The target is a heavy-metal-associated domain-containing protein from Eubacteriales: MRVFMSKQYLLEGLCCEKCAAKIEKGINQLGGVQKAAVDPETTILSIDFKPDATADSLFEEIKKIVETNDPDVVIKNGVA

The starting binder is a 112-residue nanobody: EVQLVESGGGLVQAGGSLRLSCVASGINIEGRLMAWYRQPPGNERDWVATIRNDRTGYADSVKGRFTVSRDNAKNTLYLQMNSLEPEDTATYYCWDQRYNIWGQGTLVTVSS

In silico complex, binder last:
């Protein structure tokens, strides 16, 4: 039985399907990530984390992947 | 002219519910990427929920408590807010991605 923590992020400013695909691919290669998907229609990044990982511990790596592939994107999770 | 007008804010006790409305004019909301944001006092505007067609996304802090929806016939976007907490106190804004247009906001105050 797999137990995943799931989290959604807004990729504010994302406007390119190629950028979305690159971000998705990069995040899927991170240790601690079970599955990631970027929906270019809604600009929502959805991540399922492996049981031994946390979103907080991976956030800086996730942010770096997003910014490297589209420097105009701001990643948001909706808490001040 | 394109306008978004939010309404439905007010004072509510913790645990209560409110439904916010965003009436659009000058655009047809069908098929558009639209969102709710909120600005807590003294803080930056934060993402709350996004909708395009049947697809939605939510910030962790509201997931399971808030529901974004729309009524294309009324050209209106909704935010149903349940199980409200004092941390939900903010001015809530409706946003249209295509024109980058914001409404004036509607104040929600949640008392403990």
């Amino acid at each position: 039985m797999r137990v995943f923590m799931s989290k959604q992020y807004l990729l504010e400013g994302l406007c390119c399907e190629k950028c979305a695909a690159k971000i998705e691919k990069g995040i899927n290669q991170l240790g601690g990530v079970q599955k990631a998907a970027v929906d270019p229609e809604t600009t929502i990044l959805s991540i399922d984390f492996k049981p031994d990982a946390t979103a907080d511990s991976l956030f800086e790596e996730i942010k770096k992947i997003v910014e490297t592939n589209d420097p105009d994107v701001v990643i948001k999770n909706g808490v001040a | 002219e394109v306008q978004l007008v939010e309404s439905g804010g007010g004072l509510v006790q913790a645990g209560g519910s409110l439904r916010l409305s965003c009436v659009a004019s000058g655009i047809n909301i069908e098929g558009r990427l639209m969102a709710w944001y909120r600005q807590p006092p003294g803080n930056e505007r934060d993402w709350v929920a996004t909708i395009r067609n049947d697809r939605t996304g939510y910030a962790d802090s509201v997931k399971g408590r808030f529901t974004v929806s729309r009524d294309n016939a009324k050209n209106t976007l909704y935010l149903q807010m349940n199980s409200l907490e004092p941390e939900d106190t903010a001015t809530y804004y409706c946003w249209d991605q295509r024109y980058n247009i914001w409404g004036q906001g509607t104040l929600v105050t949640v008392s403990s």

The site combines strand residues, including the target's Gln8, Leu10 and Ile44, with an acidic patch at Asp39 and Glu41, neighbouring Thr42, and the tail ending at Ala80. Numbering is sequential along each chain and follows no antibody scheme.

All structures, and all judgements of stronger, weaker or unchanged binding, are computed rather than measured. Each trial mutates the best design so far, called the template.

## Trial 1: Asp54His and Gly57Val

In the binder's CDR2, Asp54 has no lasting contact and Gly57 grazes the target's Gln8 and Ile44. With both mutations, the complex is predicted to be far less stable. No reliable binding pose emerges, so contacts cannot explain the loss or assign it to either mutation.

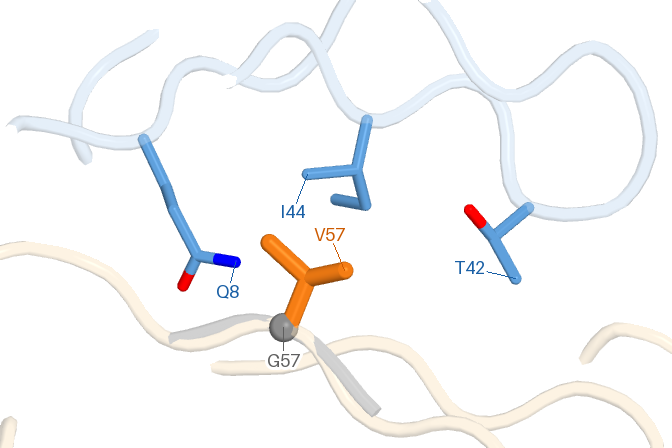
Gly57Val overlaid on the template's pose, with the old residue gray, the new one orange, and target residues Gln8, Thr42 and Ile44 blue. The close-ups each come from a single predicted structure, whose polar contacts are dashed; the text follows the consensus of the predictions, so the two can differ.

## Trial 2: Thr50Val

The binder's Thr50, in CDR2, lightly brushes the target's Leu10, Thr42 and Ile44. Valine tightens the predicted hold, and this becomes the template. Val50 rests against Ile44, while the binder's Tyr37 gains contact with Leu10. Swapping a hydroxyl for a methyl probably suits this hydrophobic patch.

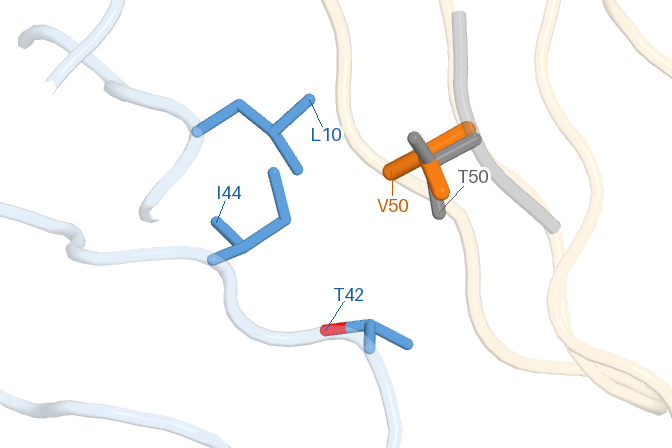
Thr50Val with target residues Leu10, Thr42 and Ile44.

## Trial 3: Gly57Val and Gln97Ala

The binder's Gly57 still grazes the target's Gln8 and Ile44, while Gln97, in CDR3, has no regular partner. The modelled interaction benefits, and both mutations are kept.

Val57 packs against the target's Thr42 and Ile44, whereas Ala97 gains no contact. Valine is the likelier contributor, though it is not isolated here, and trial 1 suggests its effect depends on the surrounding sequence.

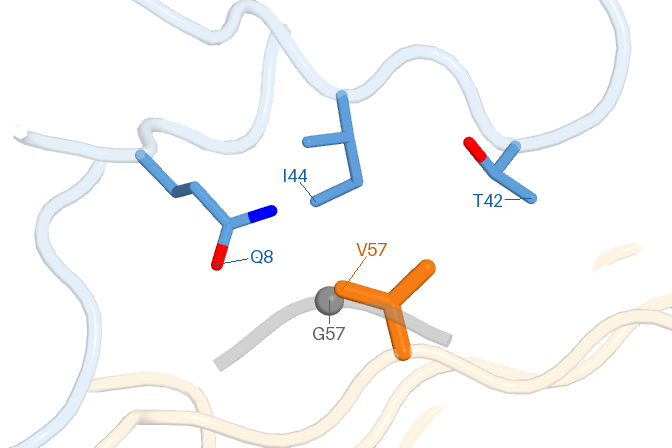
Gly57Val with target residues Gln8, Thr42 and Ile44.

## Trial 4: Arg55Lys and Val57Gly

In CDR2, Arg55 forms a salt bridge with the target's Asp39 and touches Glu41 and Thr42. The binder's Val57 meets Thr42 and Ile44. The pair is a predicted step back from the template.

Lys55 bridges to both acids, but Gly57 gives up valine's packing, which seems the likelier cost.

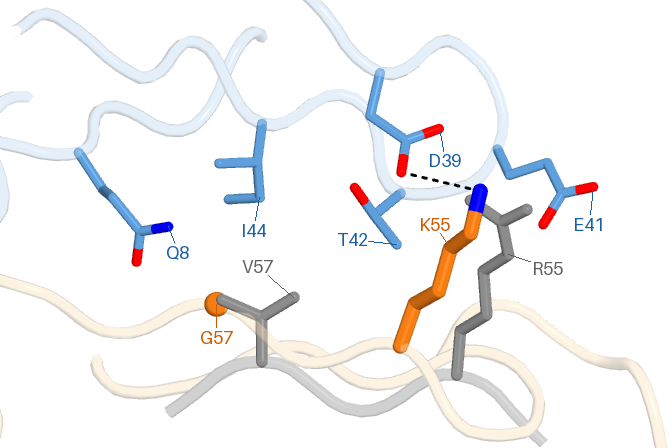
Arg55Lys and Val57Gly with target residues Gln8, Asp39, Glu41, Thr42 and Ile44.

## Trial 5: Val57Ile

This adds one carbon where the binder's Val57 meets the target's Thr42 and Ile44. Set against the template, the variant is predicted to be a far weaker binder. It finds no convincing pose. Since both side chains are hydrophobic, limited room is a plausible cause.

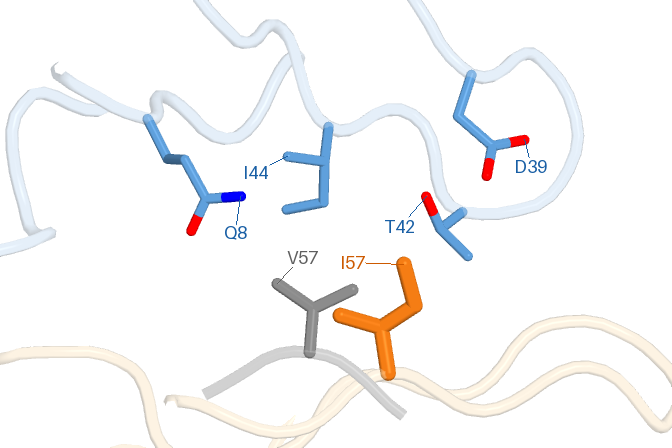
Val57Ile with target residues Gln8, Asp39, Thr42 and Ile44.

## Trial 6: Leu33Glu and Val57Leu

The binder's Leu33, in CDR1, lies against the target's Thr42 and Thr43, and its Val57 against Thr42 and Ile44. Predicted affinity falls sharply, and no dependable pose remains. A negative charge near the acidic patch, extra bulk at position 57, or both could be responsible.

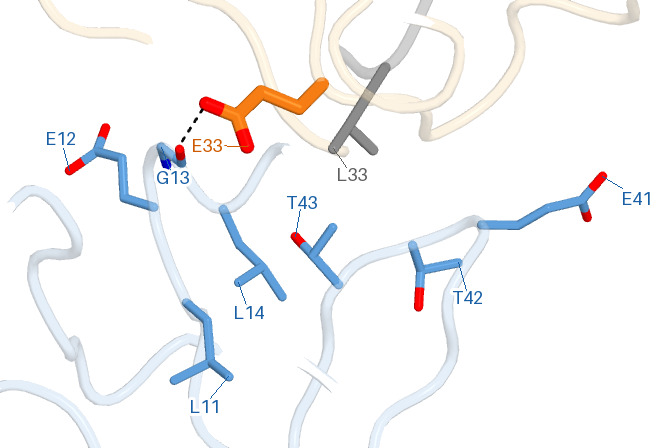
Leu33Glu with target residues including Glu12, Glu41, Thr42 and Thr43.

## Trial 7: Arg52Ala

In CDR2, Arg52 leans on the target's Glu41 and hydrogen-bonds to its backbone. With alanine there, the complex is expected to be more stable, and the mutation joins the template.

Ala52 sits against Glu41 and Thr42, and the binder's Asn53 gains a hydrogen bond to Glu41. The smaller side chain may let the two loops fit together more comfortably.

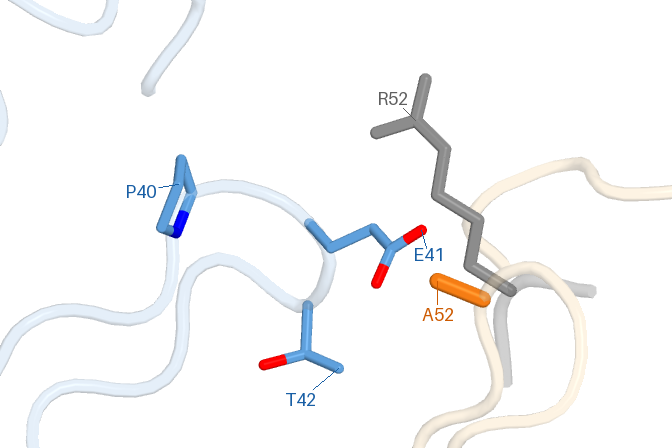
Arg52Ala with target residues Pro40, Glu41 and Thr42.

## Trial 8: Leu33Ser

The binder's Leu33 covers the target's Thr42 and Thr43. Changing it to serine loosens the predicted hold. Ser33 hydrogen-bonds to the backbone of the target's Glu41, but that apparently does not repay the lost packing.

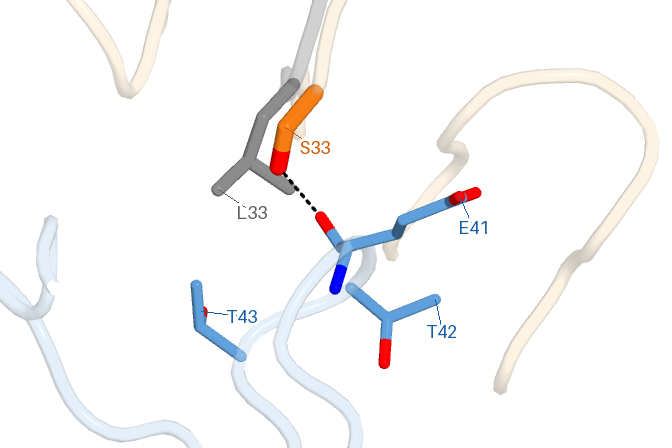
Leu33Ser with target residues Glu41, Thr42 and Thr43.

## Trial 9: Asn53Lys and Arg55Tyr

The binder's Asn53 hydrogen-bonds to the target's Glu41, while its Arg55 pairs with Asp39 and Glu41 and touches Thr42. The computed interaction suffers badly, leaving no trustworthy pose. Tyrosine cannot replace the salt bridges, and Lys53 may be poorly placed to take over.

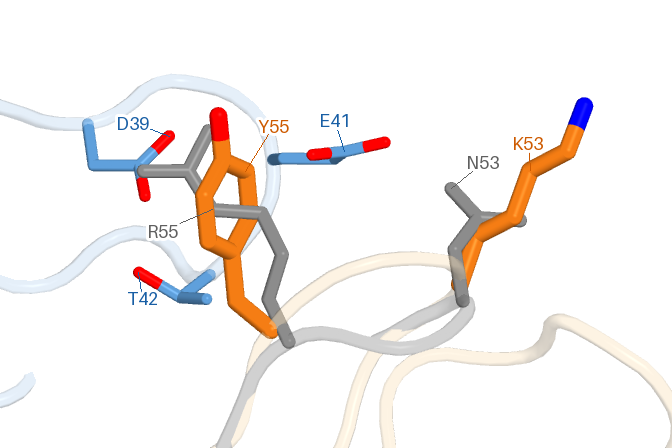
Asn53Lys and Arg55Tyr overlaid on the template's pose, with target residues Asp39, Glu41 and Thr42.

## Trial 10: Asp54His

The binder's Asp54 makes no consistent target contact. Histidine brings essentially no predicted change, so the template stays.

His54 touches the target's Glu41 and bonds to it through its own backbone, while some contacts elsewhere disappear. This variant contains both mutations from trial 1, so that pair is tolerated in the newer background.

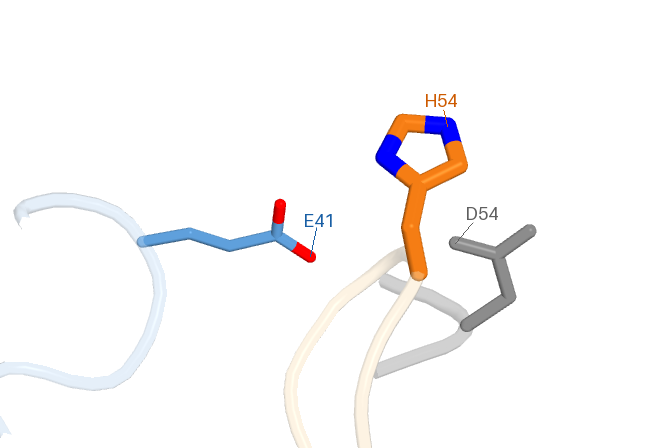
Asp54His with target residue Glu41.

## Trial 11: Ala59Ser

In CDR2, Ala59 rests on the target's Gly78 and Val79. The serine variant is predicted to bind about as well as the template and is not kept. Ser59 retains only Gly78, and framework contacts along the tail rearrange, perhaps compensating.

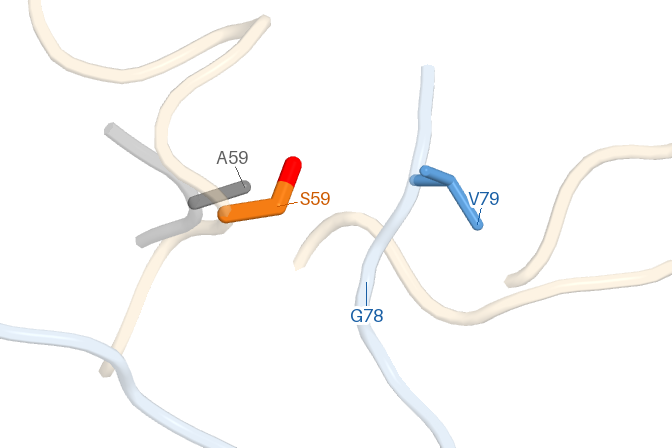
Ala59Ser with target residues Gly78 and Val79.

## Trial 12: Ala52Val and Ala59Asn

The binder's Ala52 touches the target's Glu41 and Thr42, and its Ala59 touches Gly78 and Val79. Predicted affinity is greatly diminished.

Val52 keeps the same partners, but Asn59 loses the tail, and the binder's Arg38 and Asp46 lose Val79. That points toward position 59, without clearing the added bulk at 52.

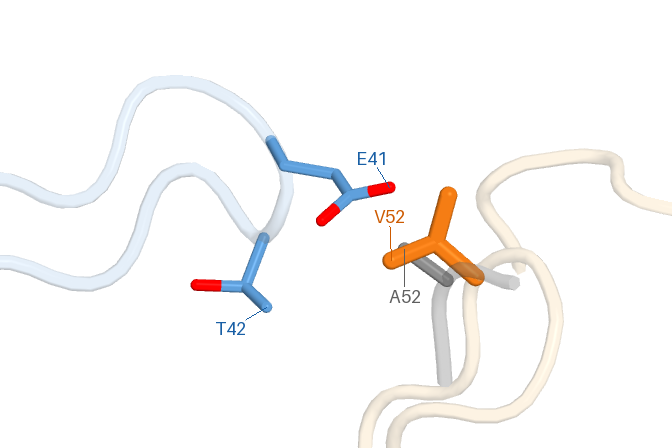
Ala52Val with target residues Glu41 and Thr42.

## Trial 13: Asn53Leu and Arg55Ile

The binder's Asn53 and Arg55 both engage the target's Glu41, with Arg55 also reaching Asp39 and Thr42. With these mutations, the complex is expected to be much less stable. No credible pose appears, possibly because neither hydrocarbon side chain offers the acids a hydrogen bond or countercharge.

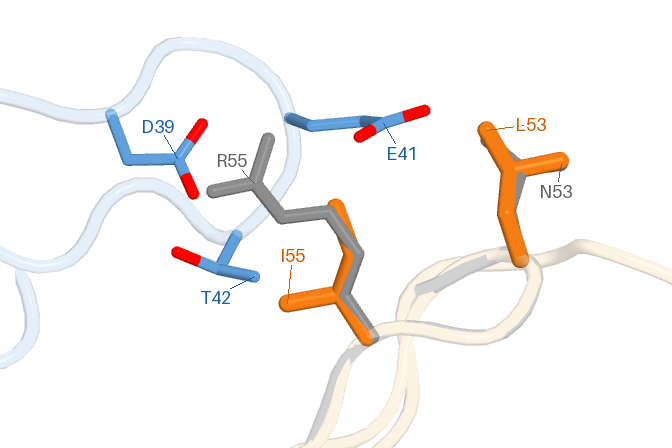
Asn53Leu and Arg55Ile overlaid on the template's pose, with target residues Asp39, Glu41 and Thr42.

## Trial 14: Arg55Lys and Tyr58Arg

In CDR2, Arg55 bridges to the target's Asp39 and Glu41, while Tyr58 only skims the target's Gln8. The change tightens the modelled hold, and both mutations enter the template.

Lys55 preserves the salt bridges, Arg58 likewise only skims Gln8, and contacts shift along the target's tail. The contacts do not clearly explain the gain, though added positive charge might help.

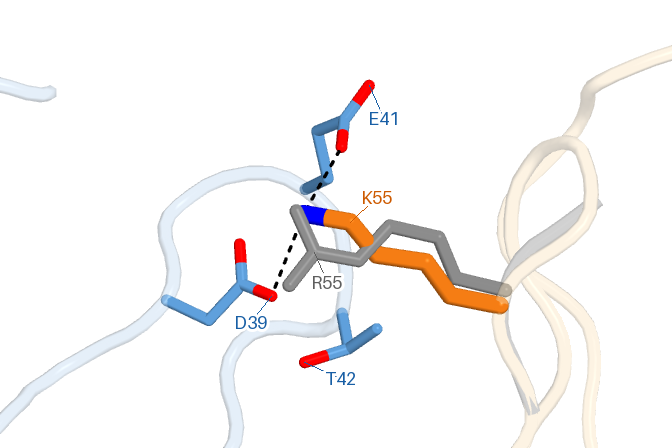
Arg55Lys with target residues Asp39, Glu41 and Thr42.

## Trial 15: Leu33Lys and Val57Leu

The binder's Leu33 contacts the target's Thr42 and Thr43, and its Val57 now rests on Ile44 alone. The predicted interaction suffers.

Lys33 touches Thr42 and hydrogen-bonds to Thr43. The pose shifts, with Leu57 meeting the target's Gln8, Tyr9, Leu10, Ile44, Gly78 and Val79, while the binder's Tyr37 loses Leu10. Leucine may gain its neighbours at the expense of the overall fit, though Lys33 could also be responsible.

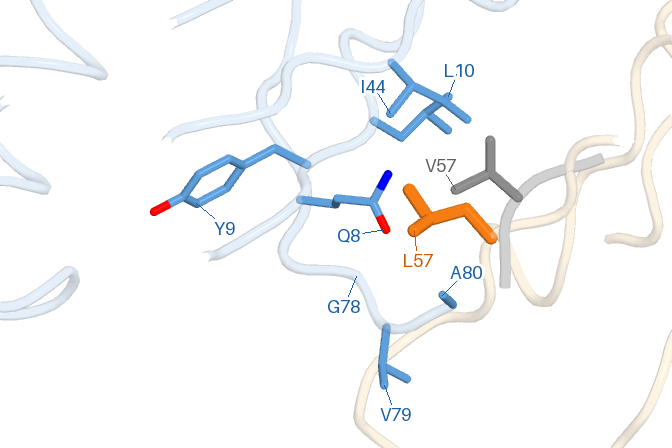
Val57Leu with target residues including Gln8, Tyr9, Leu10, Ile44, Gly78 and Val79.

## Trial 16: Val57Arg

Arginine replaces the binder's Val57, which sits on the target's Ile44. This is a large predicted regression from the template, with no reliable pose. A long, charged side chain probably fits poorly in this compact, nonpolar spot.

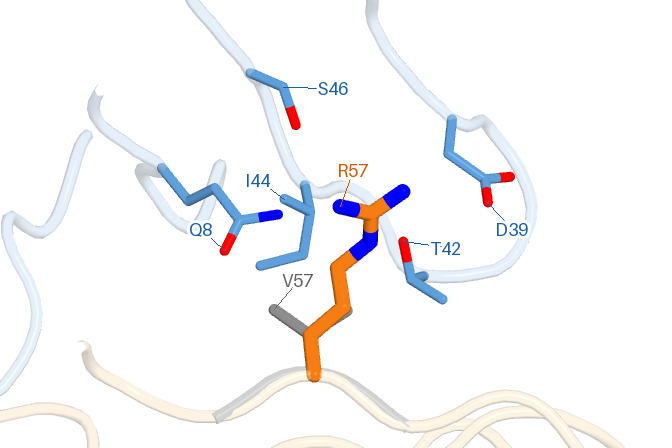
Val57Arg overlaid on the template's pose, with target residues Gln8, Asp39, Thr42, Ile44 and Ser46.

## What this target wants

The best design comes from trial 14 and is predicted to bind far better than the start, with a confidently modelled interface. It carries Thr50Val, Arg52Ala, Arg55Lys, Gly57Val, Tyr58Arg and Gln97Ala: EVQLVESGGGLVQAGGSLRLSCVASGINIEGRLMAWYRQPPGNERDWVAVIANDKTVRADSVKGRFTVSRDNAKNTLYLQMNSLEPEDTATYYCWDARYNIWGQGTLVTVSS

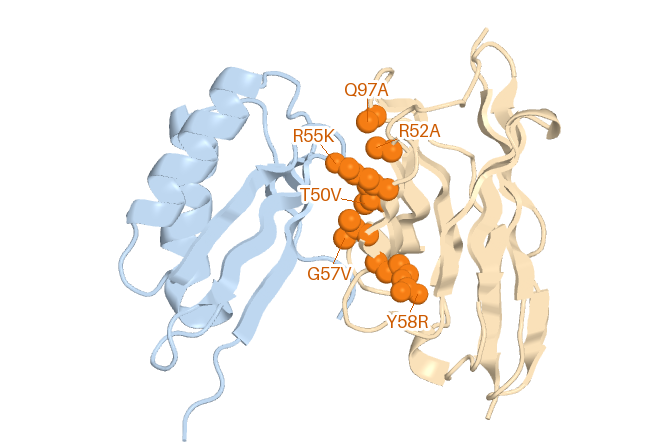
The final complex, with the target pale blue, the binder pale orange, and side chains that differ from the start as orange spheres.

The binder's framework carries much of the modelled interface, although it was never mutated. Its Trp47 spans the target's strands and tail, its Tyr37 meets Leu10 and Glu12, and its Arg38, Asp46, Val48 and Ser61 line the tail.

Around that base, the predictions favor compact hydrophobic binder residues, Val50 and Val57, facing the target's Leu10 and Ile44. Against the target's Thr42, they favor leucine at binder position 33 and a small alanine at 52. At the acidic patch, they favor keeping the binder's Asn53 together with lysine or arginine at 55. Position 59 accepts alanine or serine, while the separate value of Arg58 and Ala97 is unknown.

The predictions argue against anything larger than valine at binder position 57 and against polar replacements at 33. They also disfavor enlarging 52 and 59 together, or giving up the hydrogen-bonding and charged pair at 53 and 55.